Side-chain swaps in an antibody Fv against the ribonuclease P protein component

The target was the ribonuclease P protein component from Actinomycetota: MIGRIPRRVGFAPFRASRVVRESSLSLRLVTDPAAGGVRVAFSTPKRIGSAVERNRTRRRLRELMRARAERLPHGWYLLQADVGSVDNDWGQLGTTLDRALERALRVSAKPVDATIHETASPV

The starting binder was an antibody Fv: VH: EVQLVESGPGLVQPSQSLSITCTVSGFSLSSYSIHWVRQSPGKGLEWLGVIYKNGSASYNAAFISRLSITKDNSKSQVFFKMNSLQPNDTAVYYCDREDPEYYALDYWGQGTLVTVSA VL: DVLMTQSPLSLPVSLGDQASISCRSSQTLLVSDGSDYLEWYLQKPGQSPKLLIYKASNRGYGVPDRFSGSGSGTDFTLKISRVEAEDLGVYYCFQSLFLTKTFGGGTKLEIK

Here is the predicted structure of the unmutated complex.
Amino acid sequence: MIGRIPRRVGFAPFRASRVVRESSLSLRLVTDPAAGGVRVAFSTPKRIGSAVERNRTRRRLRELMRARAERLPHGWYLLQADVGSVDNDWGQLGTTLDRALERALRVSAKPVDATIHETASPV
Amino acid sequence: EVQLVESGPGLVQPSQSLSITCTVSGFSLSSYSIHWVRQSPGKGLEWLGVIYKNGSASYNAAFISRLSITKDNSKSQVFFKMNSLQPNDTAVYYCDREDPEYYALDYWGQGTLVTVSA
Amino acid sequence: DVLMTQSPLSLPVSLGDQASISCRSSQTLLVSDGSDYLEWYLQKPGQSPKLLIYKASNRGYGVPDRFSGSGSGTDFTLKISRVEAEDLGVYYCFQSLFLTKTFGGGTKLEIK
Repeated sequence: MIGRIPRRVGFAPFRASRVVRESSLSLRLVTDPAAGGVRVAFSTPKRIGSAVERNRTRRRLRELMRARAERLPHGWYLLQADVGSVDNDWGQLGTTLDRALERALRVSAKPVDATIHETASPV
Repeated sequence: EVQLVESGPGLVQPSQSLSITCTVSGFSLSSYSIHWVRQSPGKGLEWLGVIYKNGSASYNAAFISRLSITKDNSKSQVFFKMNSLQPNDTAVYYCDREDPEYYALDYWGQGTLVTVSA
Repeated sequence: DVLMTQSPLSLPVSLGDQASISCRSSQTLLVSDGSDYLEWYLQKPGQSPKLLIYKASNRGYGVPDRFSGSGSGTDFTLKISRVEAEDLGVYYCFQSLFLTKTFGGGTKLEIK
């Protein structure tokens, strides 16, 4: 189950986030247990295709995210379709999304200055 | 010294739940993600899931319906729970540390054997 | 799930030989920053696996330089330039790019 980003939250979680660009998709991800779920916004800008193509792509991305939601950490997800996305088949779009998700998860989970804040590592 | 030690029940009856505790030392769970992997003669090494340093978890699709990974940073413990065990879940279960810079499993526990009787 | 196929399944060698182990992924592991999310692990008899190579070609801490990883995309190779007795065991490749991470089936390096 995926949820919408509440209007009161808007874009605020993403201001310090990094964008991960993978082929036909871009993703910003901020992990946050306080989000209460996998909260997703979809962006399909006019440059990627016609209104019909953009709506189809948005529906496909929503379904691909729903299929992954139980495996994903709670947080805020901003998923943008880039040029070429309207031409991807279902499998290719899913693979591209998975690459973007994994890279974004690793970036968002990276410790902030962990070596300064860690007590001694034995090695 | 970095160490991970798995503690589990050894023997489990079919359809019961498995609980394993991974106790870590030499590093903080607030700074490192912990992965779970099992090894069986029939399937070799299987990745089961990860708990990220912020407490969020991600799971292997084949296990998502019956697997839960949680932790308590203050106790330096990670908790692995898997429901509805069957004989083919018999394996050695490992907890592994992910290096936050290289994203590789740089330290593995010794593993704990879990046998699911017929 | 991403299928990881290793070959050979068993590799008999003499000490001092060069050894070469192949790993093929059913999906490309290359991401846009030029990294491949492919790792190699060695499990010696009676031990837990230990990290050898991360991101396809980088040696882990304390790993001898006789180990080298190469390849990109879907095809990867681990080479051991001069096999020593301590190198015997089972070698596993591992992809860490996709949400469900997967190991190869293993390659047993053994004395012939």

The site centered on two arginine-rich target helices, one bearing Arg68 and Arg71, the other running through Arg99, Glu102, Leu105 and Arg106. Nearby lay Thr31 on a strand and Leu72 and Pro73 in a loop. Binder residues are marked HC (heavy chain) or LC (light chain) and numbered sequentially along each chain; unmarked residues are the target's. Every structure and effect on binding came from a prediction model, and none was measured. Each mutant was built on, and compared with, the best design so far, the incumbent.

Following the swap of HC Ser56 to Ala in CDR-H2, the complex was predicted to be more stable. The serine had rested against Pro73; in a shifted pose, the alanine lay against both Pro73 and Thr31. A methyl group plausibly suited these carbon-rich surfaces better than a hydroxyl. Although LC Ser32 lost its hydrogen bond to Arg103, this mutant became the incumbent.

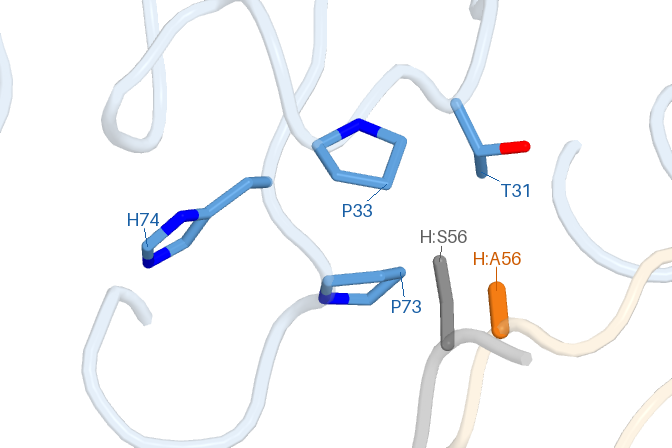
HC Ser56 to Ala near Thr31 and Pro73, with the old side chain gray, the new one orange and target residues blue. In every panel, a dashed line is a polar contact in that particular model; the text goes by what most predictions agree on, which may be fewer bonds.

The next mutant combined HC Ala56 to Ser, HC Glu98 to Gln and LC Leu99 to Ile, and its modeled binding was severely impaired. No reliable pose emerged. HC Glu98 in CDR-H3 had formed a salt bridge with Arg106, which neutral glutamine cannot do. LC Leu99 in CDR-L3 had nestled among Arg71, Leu72, Leu101 and Glu102, where isoleucine's earlier branch may have fitted poorly. The swaps' individual costs were unresolved.

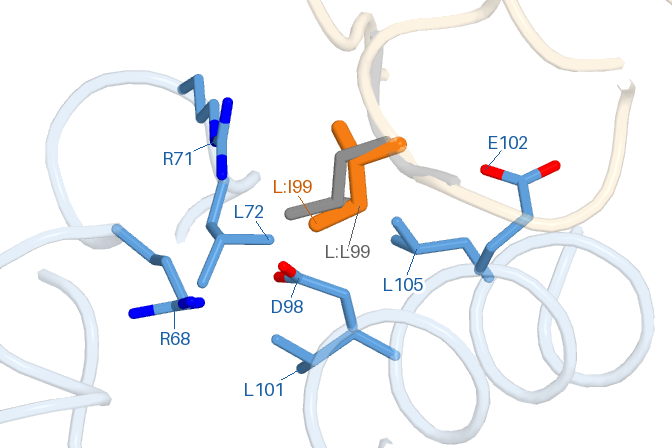
LC Leu99 to Ile, with Arg71, Leu72, Leu101 and Glu102.

For HC Tyr59 to Lys with LC Phe98 to Gln, the computational call was far better. HC position 59 only grazed Arg71 before and after. The phenylalanine had lain against Thr95, Asp98 and Arg99, whereas the glutamine just brushed Asp98 and Glu102. The pose shifted, giving new hydrogen bonds from HC Lys53 to the Arg106 backbone and from LC Tyr37 to Arg99, while LC Ser96 and LC Ser32 each lost one. Shedding the ring may have let the Fv settle differently, though neither swap was tested alone. Both were carried forward.

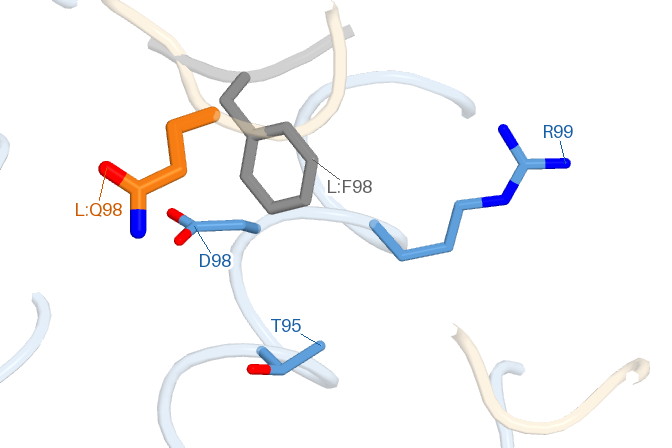
LC Phe98 to Gln, with Thr95, Asp98 and Arg99.

Per the model, HC Lys53 to Ala, HC Asn54 to Phe and HC Tyr103 to Pro together probably lowered affinity sharply. The alanine touched Ala109 but lost the bond to the Arg106 backbone. The phenylalanine stayed beside Thr31 and Ser108 without asparagine's hydrogen bond to Thr31. The proline still met Arg106, but HC Tyr52 no longer did. A weakened hold around Arg106 was one plausible cause.

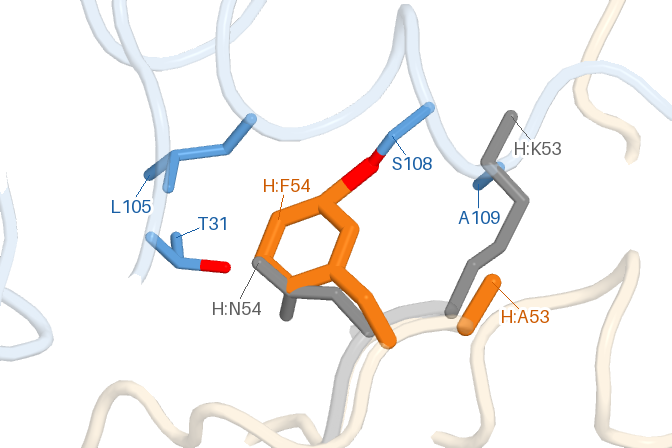
HC Asn54 to Phe and HC Lys53 to Ala near Thr31, Ser108 and Ala109, with the old binder laid onto the new pose.

LC Val31 to Ala in CDR-L1 gave a binder predicted to be on par with the incumbent. The valine had only skimmed Thr95, and the alanine leaned on Arg99 in a shifted pose. Several heavy-chain contacts appeared without net benefit. Valine's extra bulk seemed dispensable at this edge, but the incumbent stayed.

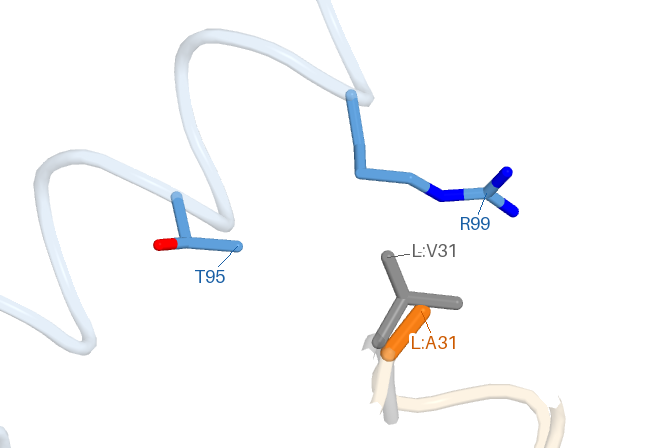
LC Val31 to Ala, with Thr95 and Arg99.

Following HC Asn54 to Arg, HC Ala57 to Lys and HC Ser58 to Leu, the modeled complex was about equally stable. The arginine traded the Thr31 hydrogen bond for contact with Val107, and the lysine remained marginal to Pro73. The leucine lay against Arg71 where serine had bonded to its backbone. HC Lys53 lost its backbone bond too, while HC Ala56 moved onto Leu105. New packing may have offset the lost bonds, suggesting that CDR-H2 could sit in more than one way. The swaps were not kept.

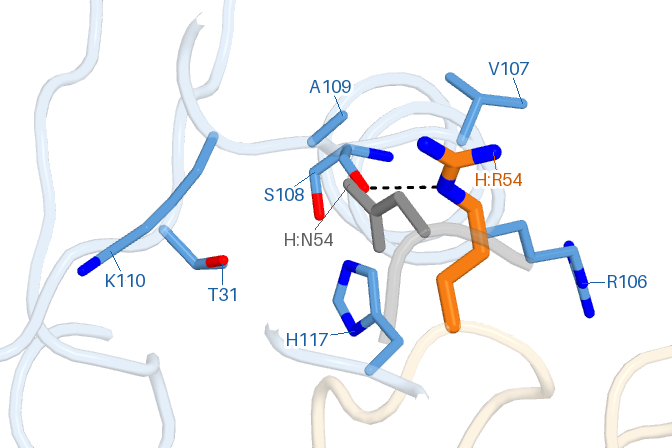
HC Asn54 to Arg, with Thr31, Val107 and Ser108.

Modeled next were LC Ser32 to Asn and LC Leu99 to Tyr, which appeared to impair binding greatly. The asparagine made closer contact with Ser23. The tyrosine lay against Arg71 and Asp98, giving up leucine's contacts with Arg68 and Leu72, and both HC Lys53 and HC Ser58 lost their bonds to the target backbone. The ring may have been the wrong shape for leucine's niche, and a new salt bridge from LC Asp1 to Arg71 did not compensate.

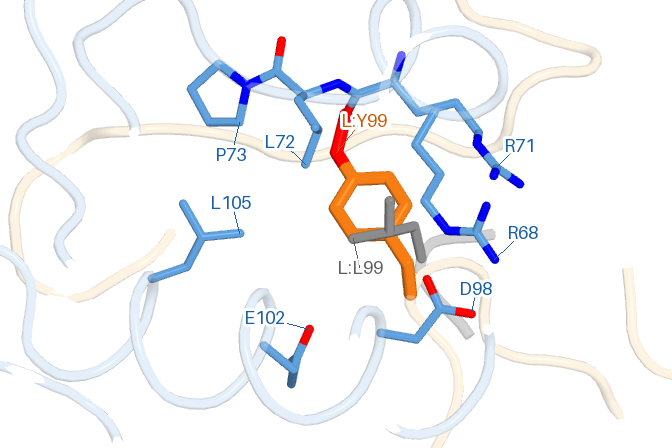
LC Leu99 to Tyr, with Arg68, Arg71, Leu72 and Asp98.

For HC Tyr52 to Asp with LC Leu99 to Asp, the predicted verdict was far worse. The model could not place the Fv with confidence. HC Tyr52 had covered Leu105 and Arg106, and LC Leu99 had lain among Arg68, Arg71 and Leu72. Acids might seem natural partners for arginines, but these sites probably called for packing against leucines and the arginines' hydrocarbon stems.

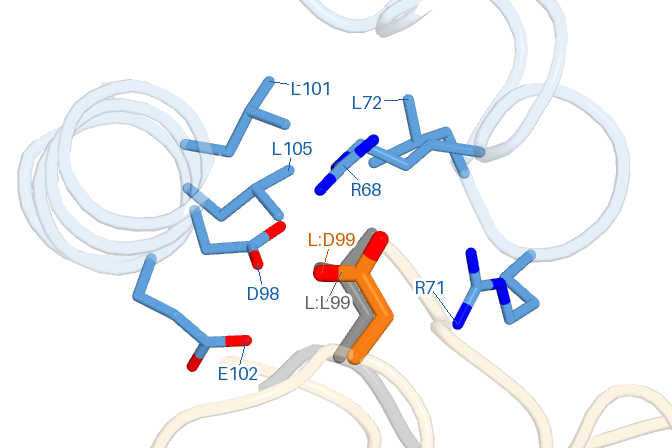
LC Leu99 to Asp near Arg68, Arg71 and Leu72, with the mutant laid onto the incumbent's pose.

According to the model, HC Tyr52 to Lys with LC Tyr37 to Val probably reduced affinity steeply. Again there was no dependable pose. Lysine offered no flat ring for Leu105 and Arg106, and valine had neither the reach nor the hydroxyl with which LC Tyr37 had engaged Arg99. Either loss could have mattered.

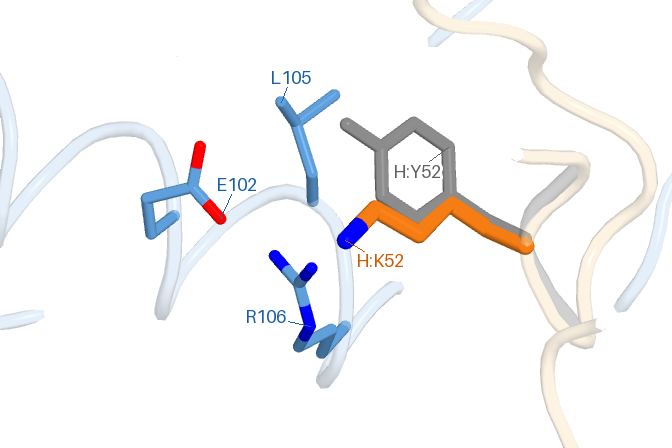
HC Tyr52 to Lys near Leu105 and Arg106, with the mutant laid onto the incumbent's pose.

HC Ser58 to Asp, HC Glu98 to His and LC Lys101 to Leu made what was likely a far poorer binder. Its placement was uncertain. The swaps removed the charges behind two salt bridges, HC Glu98 to Arg106 and LC Lys101 to Glu102, and put an acid where serine had bonded to the Arg71 backbone. Removing the like-charge pairing of LC Lys101 with Arg106 was apparently no compensation.

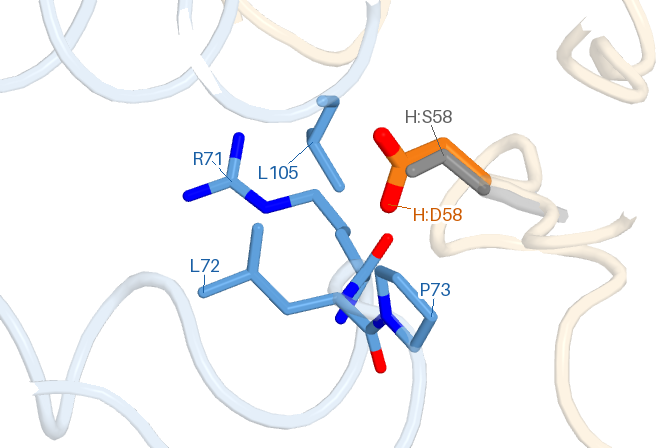
HC Ser58 to Asp near Arg71 and Pro73, with the mutant laid onto the incumbent's pose.

Following HC Tyr52 to Asn, HC Gly55 to Val and LC Ser32 to Arg, the computed complex was much less stable. No trustworthy pose was found. The glycine had only brushed Val112, and the serine Glu22 and Ser23, so the ring over Leu105 and Arg106 was the clearest loss. Valine could also have strained a loop that relied on glycine's flexibility.

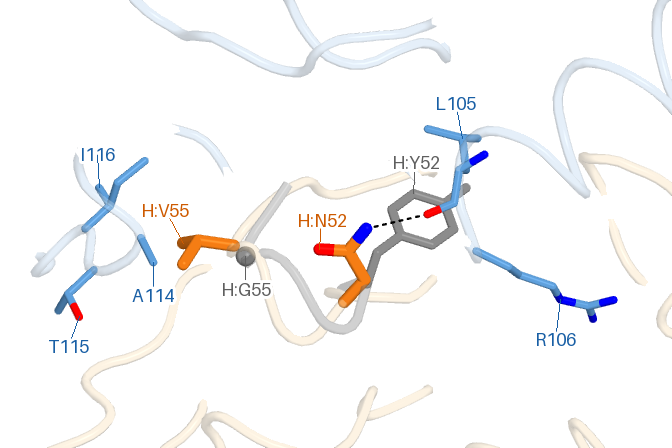
HC Tyr52 to Asn and HC Gly55 to Val, with Leu105, Arg106 and Ala114 to Ile116.

Modeling HC Asn54 to Phe, LC Thr100 to Pro and LC Lys101 to Tyr suggested greatly impaired binding. The Fv took a different pose, with the phenylalanine moved from Thr31 to Arg71, Asp98 and Glu102. The proline made no lasting contact where threonine had grazed Arg71. The tyrosine hydrogen-bonded to Arg106, but the Glu102 salt bridge was gone, which may have helped unseat the original arrangement.

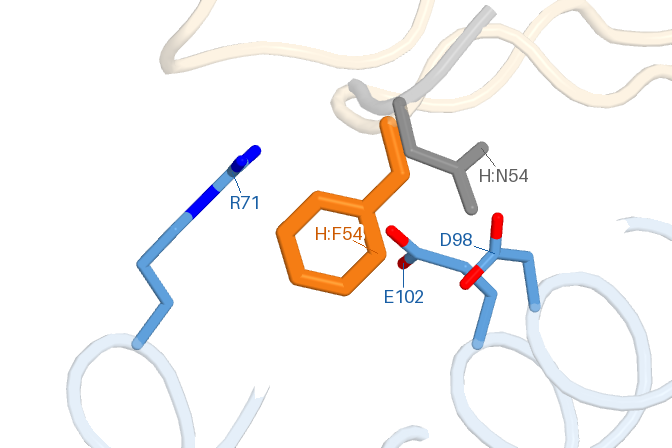
HC Asn54 to Phe near Arg71, Asp98 and Glu102, with the old binder laid onto the new pose.

For HC Tyr52 to Gln, HC Ser58 to Gly and LC Tyr37 to Trp, the model's call was far worse. The glutamine made no stable contact, and the glycine lost the bond to the Arg71 backbone. The tryptophan lay across Glu102, Arg103 and Arg106 instead of bonding to Arg99. The larger ring found neighbors, but these seemingly could not replace the contacts surrendered.

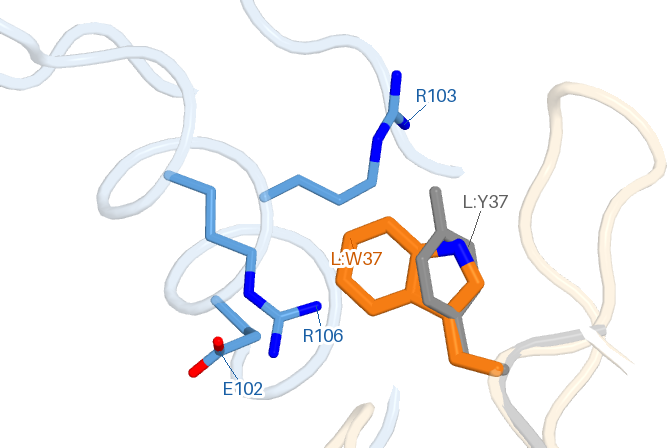
LC Tyr37 to Trp near Glu102, Arg103 and Arg106, with the old binder laid onto the new pose.

Per the model, HC His35 to Asp in CDR-H1, with HC Pro100 to Gln and HC Ala104 to Tyr in CDR-H3, probably boosted affinity. The histidine had just reached Arg106, and none of the new residues touched the target consistently, so direct contacts did not explain the gain. Elsewhere, HC Tyr103 gained contact with Glu102 and LC Leu97 with Asp98, while LC Ser32 hydrogen-bonded to Ser23. Subtle loop adjustment or a more favorable charge near Arg106 may have contributed. All three swaps entered the incumbent.

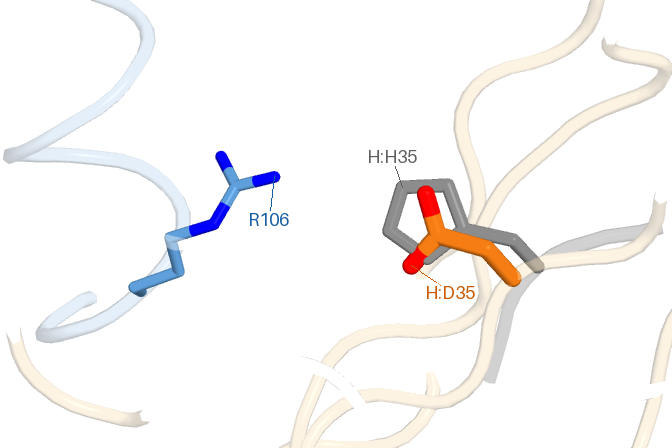
HC His35 to Asp, with Arg106.

HC Ala57 to His with LC Tyr37 to Lys gave a binder expected to be far poorer than the incumbent. The histidine pressed more closely on Pro73, but the lysine replaced the hydrogen bond and packing at Arg99 with a positive charge beside that arginine. HC Lys53 and HC Asn54 also lost hydrogen bonds. Losing the tyrosine was the likelier cause, since an earlier mutant had tolerated a long side chain at HC position 57.

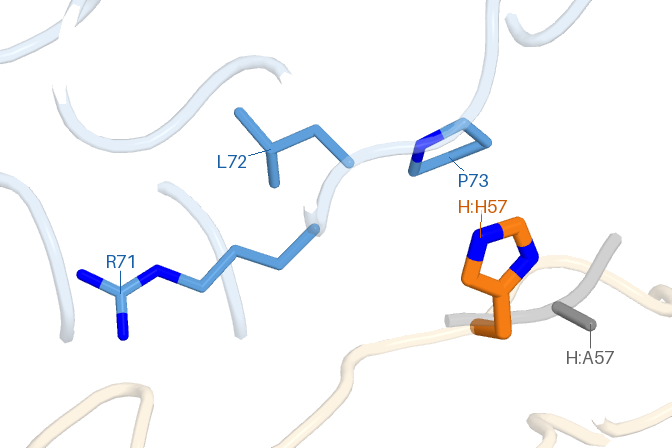
HC Ala57 to His, with Arg71, Leu72 and Pro73.

The best design carried HC His35 to Asp, HC Ser56 to Ala, HC Tyr59 to Lys, HC Pro100 to Gln, HC Ala104 to Tyr and LC Phe98 to Gln. It was predicted to bind far better than the start, with a confidently modeled interface. Its sequence was: VH: EVQLVESGPGLVQPSQSLSITCTVSGFSLSSYSIDWVRQSPGKGLEWLGVIYKNGAASKNAAFISRLSITKDNSKSQVFFKMNSLQPNDTAVYYCDREDQEYYYLDYWGQGTLVTVSA VL: DVLMTQSPLSLPVSLGDQASISCRSSQTLLVSDGSDYLEWYLQKPGQSPKLLIYKASNRGYGVPDRFSGSGSGTDFTLKISRVEAEDLGVYYCFQSLQLTKTFGGGTKLEIK

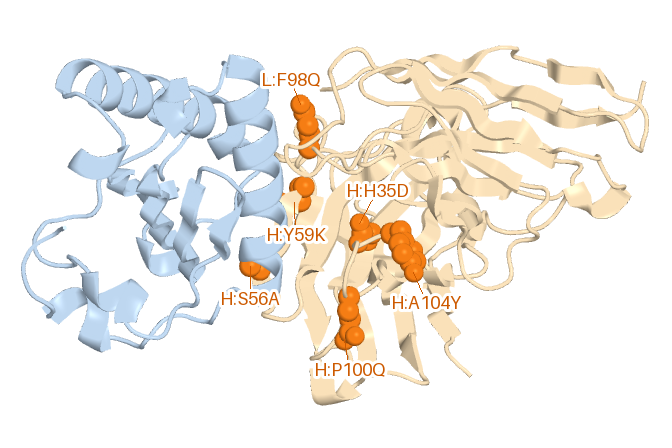
The whole final complex, with the target pale blue, the binder pale orange and side chains that differ from the start as orange spheres.

Overall, the predictions favored tyrosines against the arginine-rich helix: HC Tyr52 over Leu105 and Arg106, HC Tyr103 along Glu102, Arg103 and Arg106, and LC Tyr37 bonded to Arg99. They favored leucine at LC position 99, among Arg68, Arg71, Leu72 and Leu101, and the complementary charges of HC Glu98 with Arg106 and LC Lys101 with Glu102. Every mutant that altered one of these six fared far worse, though always with other swaps present.

At the margins, the predictions favored a small nonpolar residue at HC position 56 and, as a pair, HC Lys59 with LC Gln98. LC position 31 tolerated trimming, and the hydrogen bonds of HC Lys53, HC Asn54 and HC Ser58 appeared exchangeable for packing in one mutant. The changes to avoid, by these predictions, were stripping the tyrosine rings, reshaping or charging the leucine, breaking the salt bridges and placing a positive charge against Arg99.